A tryptophan, flanked by tyrosines and a leucine, marks this mostly helical site on a PIR superfamily protein from Plasmodium ovale wallikeri.

Target: MPGESSQALEGSPQFNQCDKIIVSKTDEVKEVCKKYLKYLDNSYTIWNEVKNGYDICILMNYWIYATLTGIYGSEKTSDNIDIAFSNFQLVWDNLVIDSIKRQFYERCKPNYEMFRHKD

Starting minibinder, 92 residues: MSKKEKDEKLKKELIKFFRKAAKKGKKLVKPGEEELSEKKRKIAAIHLAMLLEPKYKKPISEEVVDEAIREVKMTPSMLKAVLFELQNFFKQ

That tryptophan is W63, and the binder initially meets it with M50, L51 and P54 from helix 2 and F90 from helix 4. Helix 2 also runs along target Y39 and I46, while helix 4 reaches the target loop carrying V50 and Y54. Structures and binding effects alike come from scored predictions, not measurements. Each design is compared with its parent, the best so far.

## Design 1: positions 53, 76, 79

With E53→A, P76→Y and L79→M, predicted binding is weaker. The tyrosine settles against target V50, but alanine gives up the salt bridge to target K35, and methionine loses leucine's packing on target I46 and V50. The losses probably outweigh the gain.

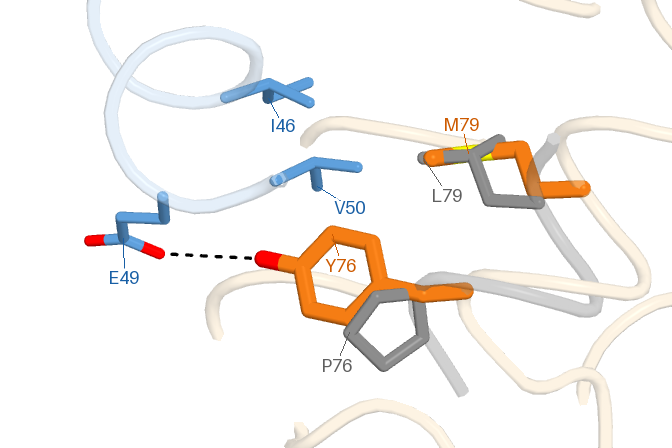
P76→Y and L79→M near target I46, E49 and V50, with old side chains gray, new ones orange and target residues blue. These views use one predicted model apiece and draw its polar contacts as dashes; some don't hold up in repeat predictions, and the text doesn't count them.

## Design 2: positions 40, 43, 54

K40→G, I43→A and P54→V together are predicted to bind better. Glycine surrenders a salt bridge to target E49, but binder L36 and S37 now engage that glutamate. Alanine fits against target T45 and I46, while valine only grazes W63. Smaller side chains may let the binder's loop approach. All three carry forward.

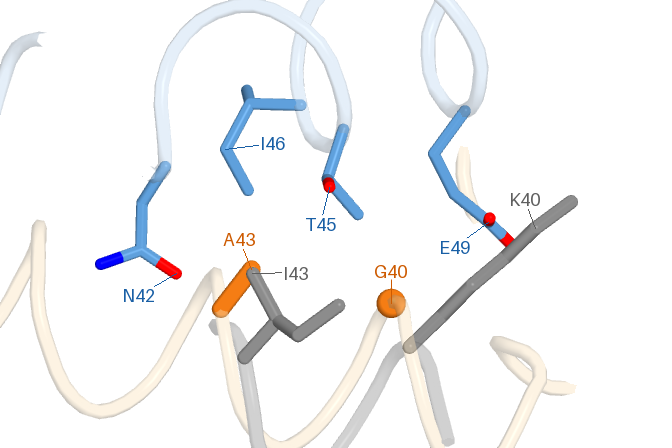
I43→A and K40→G beside target N42, T45, I46 and E49.

## Design 3: positions 62, 86

The pair E62→D and L86→Y is inferior by the score. Aspartate, one methylene shorter, loses the salt bridge to target K38. Tyrosine offers little in return, skimming target L59 just as leucine does.

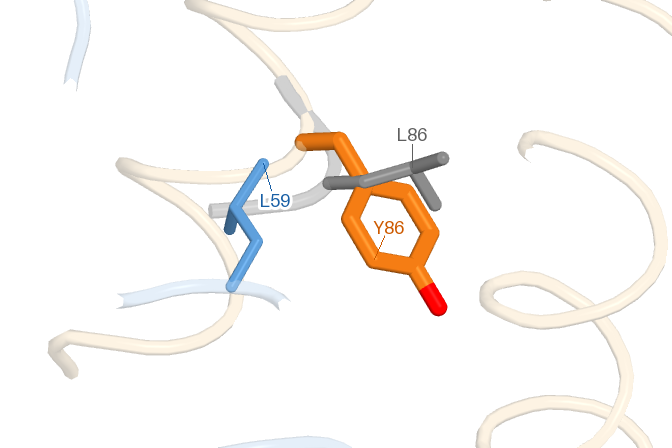
L86→Y near target L59.

## Design 4: position 49

A49→S is superior by the score and joins the parent. Neither side chain makes steady contact with the target, so the contacts leave this gain unexplained.

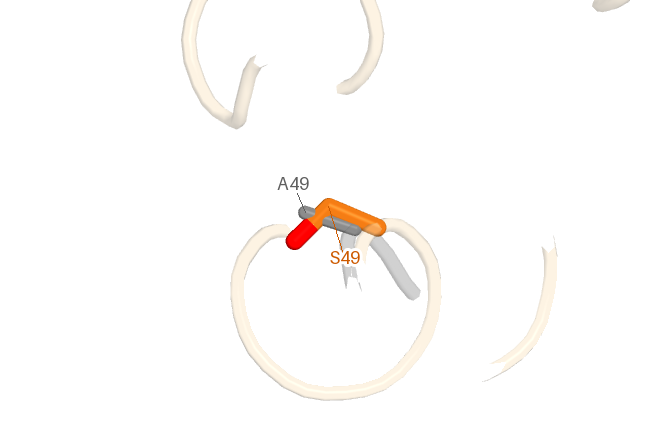
A49→S, with no target residue close enough to draw.

## Design 5: positions 43, 47, 50

Combining A43→V, H47→L and M50→D makes predicted binding far weaker. Valine keeps alanine's partners, but leucine cannot form histidine's hydrogen bonds to the target backbone at Y39 and S43. Aspartate gains polar bonds to target K35 and Y39 while abandoning W63. Either loss could be responsible.

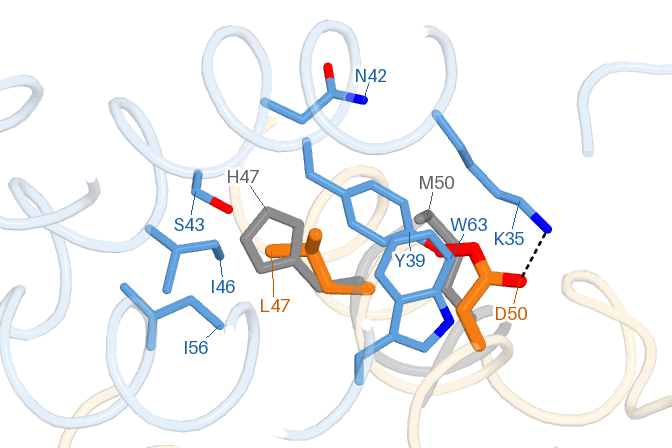
H47→L and M50→D among target K35, Y39, S43, I56 and W63.

## Design 6: position 90

F90→A is predicted to bind far worse. The phenyl ring spans target L59 and Y62, whereas alanine reaches only Y62. As this is a lone replacement, it argues that covering this hydrophobic patch matters a great deal.

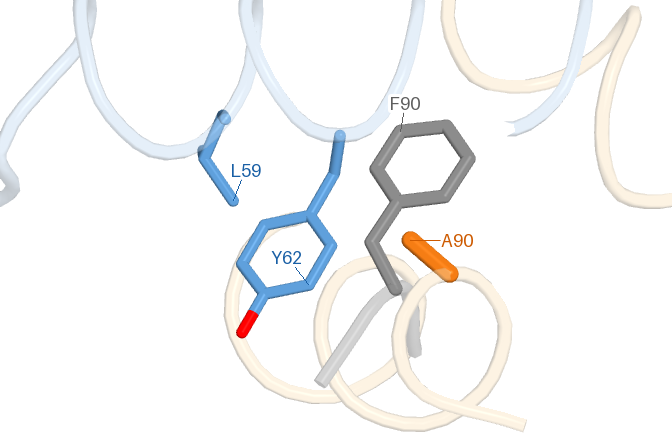
F90→A against target L59 and Y62.

## Design 7: positions 54, 62, 87

With V54→R, E62→Y and Q87→L, the design is far inferior by the score. In the parent these residues meet target A66, K38 and L59, respectively. The variant cannot be placed reliably, so blaming the bulky arginine or the missing carboxylate would be conjecture.

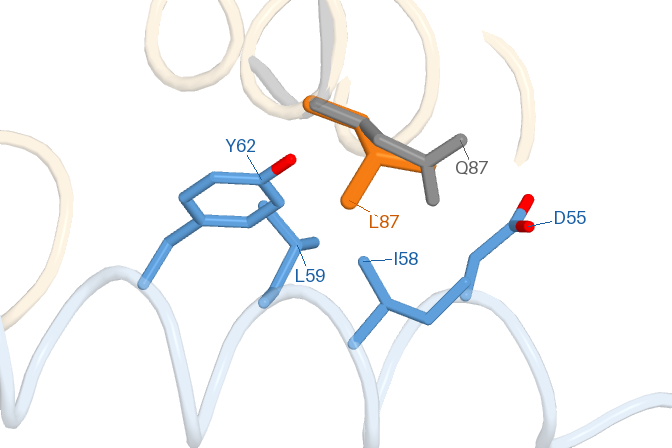
Q87→L, laid onto the parent's pose, near target D55, I58, L59 and Y62.

## Design 8: position 44

A44→V leaves predicted binding about the same, and the parent stays. Valine makes fuller contact with target I46, but binder H47 loses its hydrogen bond to target Y39 and its packing on N42. These effects may cancel.

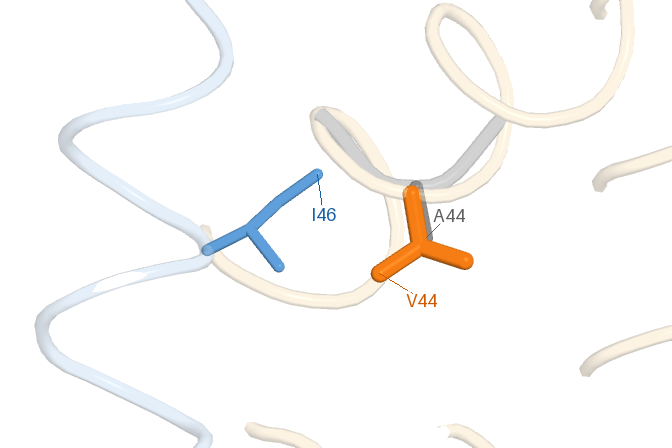
A44→V beside target I46.

## Design 9: positions 39, 40, 83

Predicted binding weakens with K39→T, G40→H and L83→N. Threonine largely lets go of target T45, while asparagine retains target L59 and adds Y54. Histidine lies against target T45 and E49, possibly crowding out binder L36 and S37, which both lose E49.

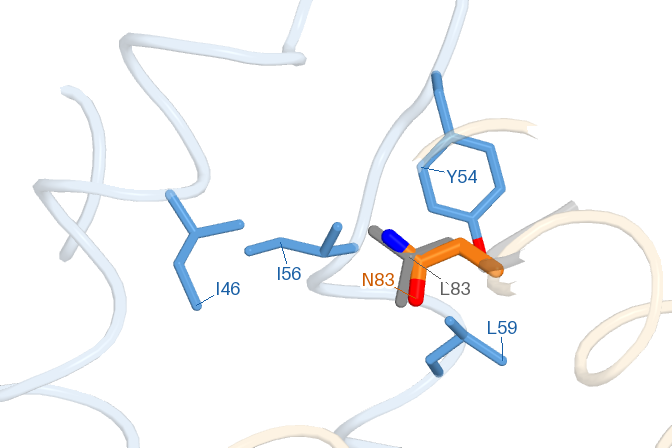
L83→N among target I46, Y54, I56 and L59.

## Design 10: position 51

L51→R is far inferior by the score. Leucine nestles among target Y39, L59 and W63. Arginine yields no trustworthy arrangement of the complex, presumably because a long, charged side chain is costly to bury in that hydrophobic pocket.

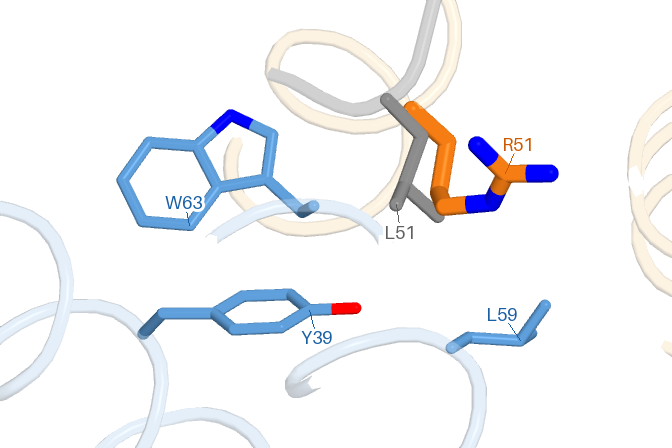
L51→R with target Y39, L59 and W63.

## Design 11: position 47

The H47→K design is predicted to bind worse. Lysine still lies along target Y39 and I46 and hydrogen-bonds to S43, but misses N42 and the Y39 backbone. A compact polar ring seems to suit this spot better than a flexible cation.

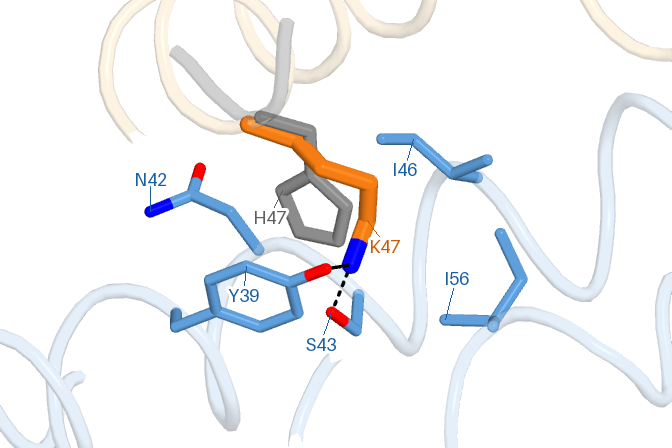
H47→K among target Y39, N42, S43, I46 and I56.

## Design 12: positions 43, 50

A43→L with M50→E gives far weaker predicted binding, and the binder's placement is too uncertain to read contacts from. Leucine may crowd target N42, T45 and I46, where alanine fits, and glutamate would put a charge where methionine meets target Y39 and W63.

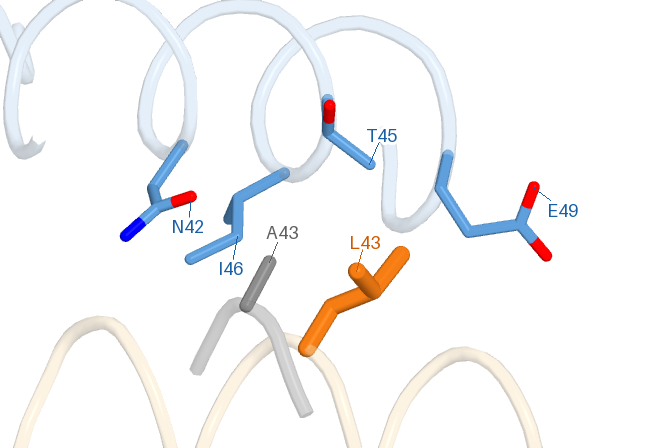
A43→L near target N42, T45, I46 and E49.

## Design 13: positions 54, 87, 90

By the score, V54→M, Q87→L and F90→M make an inferior design. Local packing looks good: M54 adds target W63, L87 adds target I58 and Y62, and M90 keeps phenylalanine's partners. The cost may lie elsewhere, since binder L51 loses target Y39 and binder E62 loses its salt bridge.

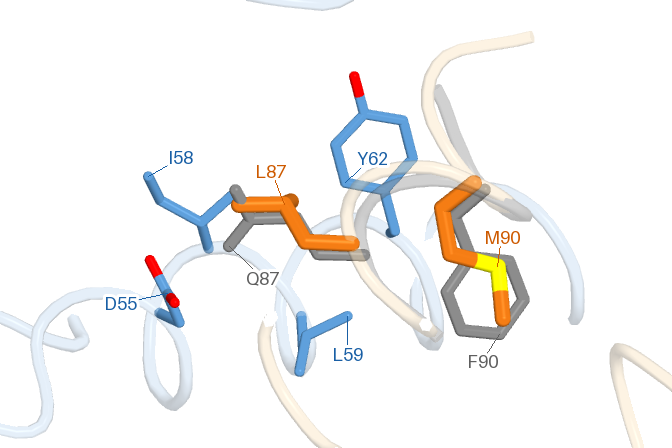
Q87→L and F90→M beside target D55, I58, L59 and Y62.

## Design 14: positions 43, 51

A binder carrying A43→P and L51→N is predicted to bind far worse. Proline preserves alanine's contacts but may strain helix 2. The polar asparagine leaves target W63 and scarcely reaches Y39 and L59, probably underfilling their pocket.

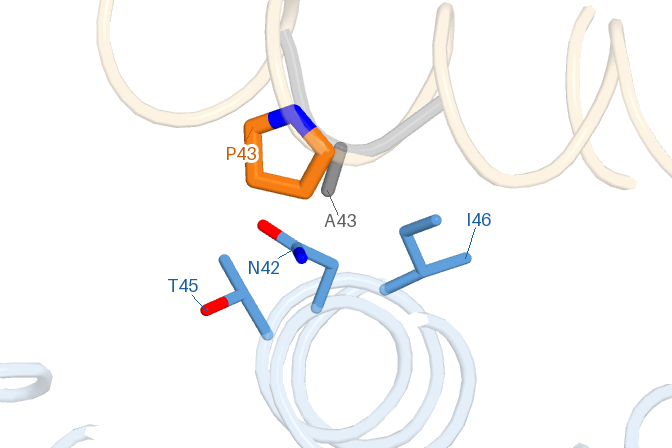
A43→P against target N42, T45 and I46.

## Design 15: position 51

L51→V weakens predicted binding. Valine holds target L59 but falls short of Y39 and W63. Hydrophobicity alone is apparently not enough here, and leucine's extra reach counts.

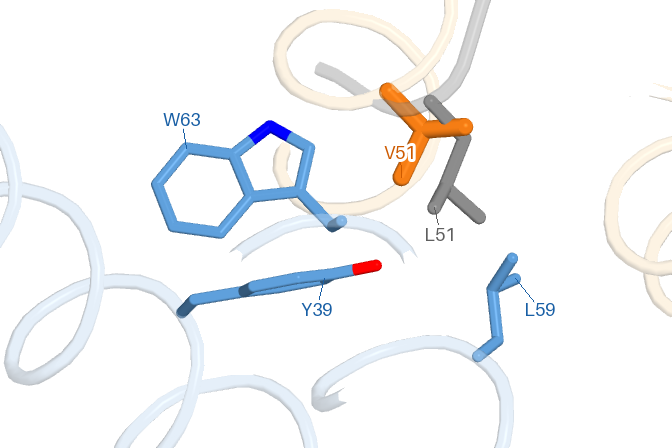
L51→V with target Y39, L59 and W63.

## Design 16: positions 80, 87

With K80→N and Q87→Y, predicted binding is stronger. Where lysine merely brushes target V50, asparagine rests on V50 and G53 and hydrogen-bonds to the Y54 backbone. Tyrosine trades glutamine's contact with target L59 for a broad, partly aromatic surface formed by Y54, I58 and Y62. Either could supply the gain, and both are kept.

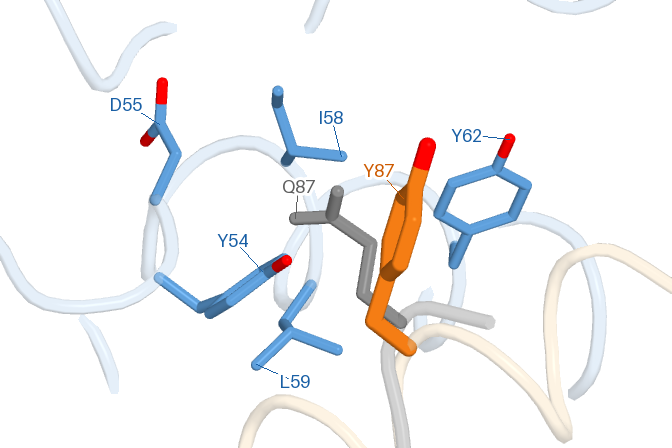
Q87→Y among target Y54, D55, I58, L59 and Y62.

## Design 17: positions 62, 83, 86

E62→R, L83→E and L86→Y together are far inferior by the score, and the binder shifts on the target. Arginine forfeits the salt bridge to target K38. Glutamate brings a charge against hydrophobic target L59, and tyrosine's firmer contact there apparently cannot compensate.

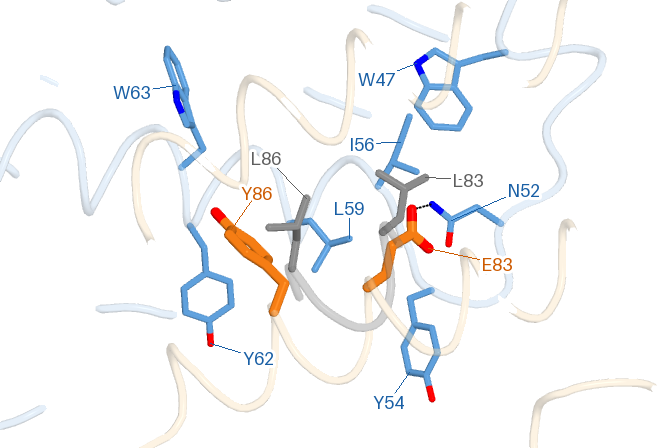
L83→E and L86→Y near target Y54, I56, L59, Y62 and W63.

## Design 18: position 36

L36→K is predicted to bind worse. Lysine replaces leucine's packing on target E49 with a salt bridge, but neighboring binder S37 loses its hydrogen bonds to that glutamate. The ion pair seems a poor exchange for them.

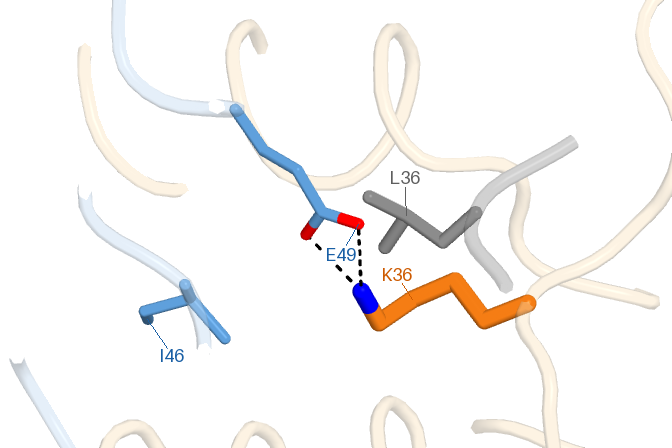
L36→K beside target I46 and E49.

## What the predictions favor

Design 16 is the best overall and is predicted to bind far better than the start, with a confidently modelled interface. It carries K40→G, I43→A, A49→S, P54→V, K80→N and Q87→Y.

Final sequence: MSKKEKDEKLKKELIKFFRKAAKKGKKLVKPGEEELSEKGRKAAAIHLSMLLEVKYKKPISEEVVDEAIREVKMTPSMLNAVLFELYNFFKQ

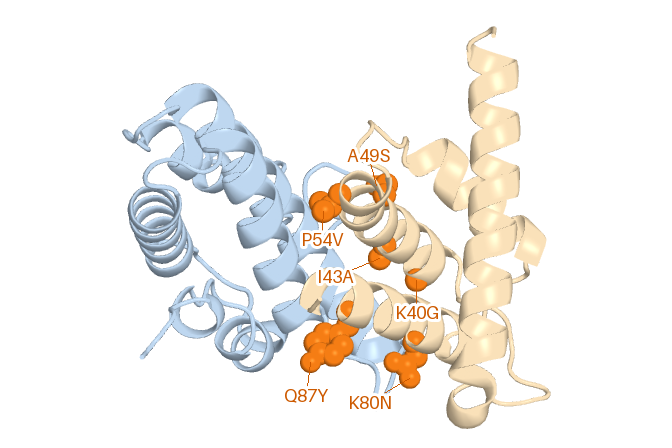
The final complex, with the target pale blue, the binder pale orange and side chains that differ from the start as orange spheres.

The predictions favor a hydrophobic center with enough reach: binder L51 against target Y39 and L59, and a large ring at binder position 90 across target L59 and Y62. Beside it they favor binder H47, which combines packing with hydrogen bonds to target Y39 and S43. Single replacements support all three.

Evidence from combined replacements is less direct. It points to binder M50 against target W63, small residues at binder positions 40 and 43, and binder N80 and Y87 on either side of target Y54. At the rim, the favored designs keep binder E62 paired with target K38, and binder L36 and S37 on target E49.

The changes to avoid are charge or shorter side chains in the hydrophobic center and, more tentatively, bulk at binder positions 40 and 43 or proline at 43. A new salt bridge is no assurance of stronger predicted binding when it costs existing packing or hydrogen bonds.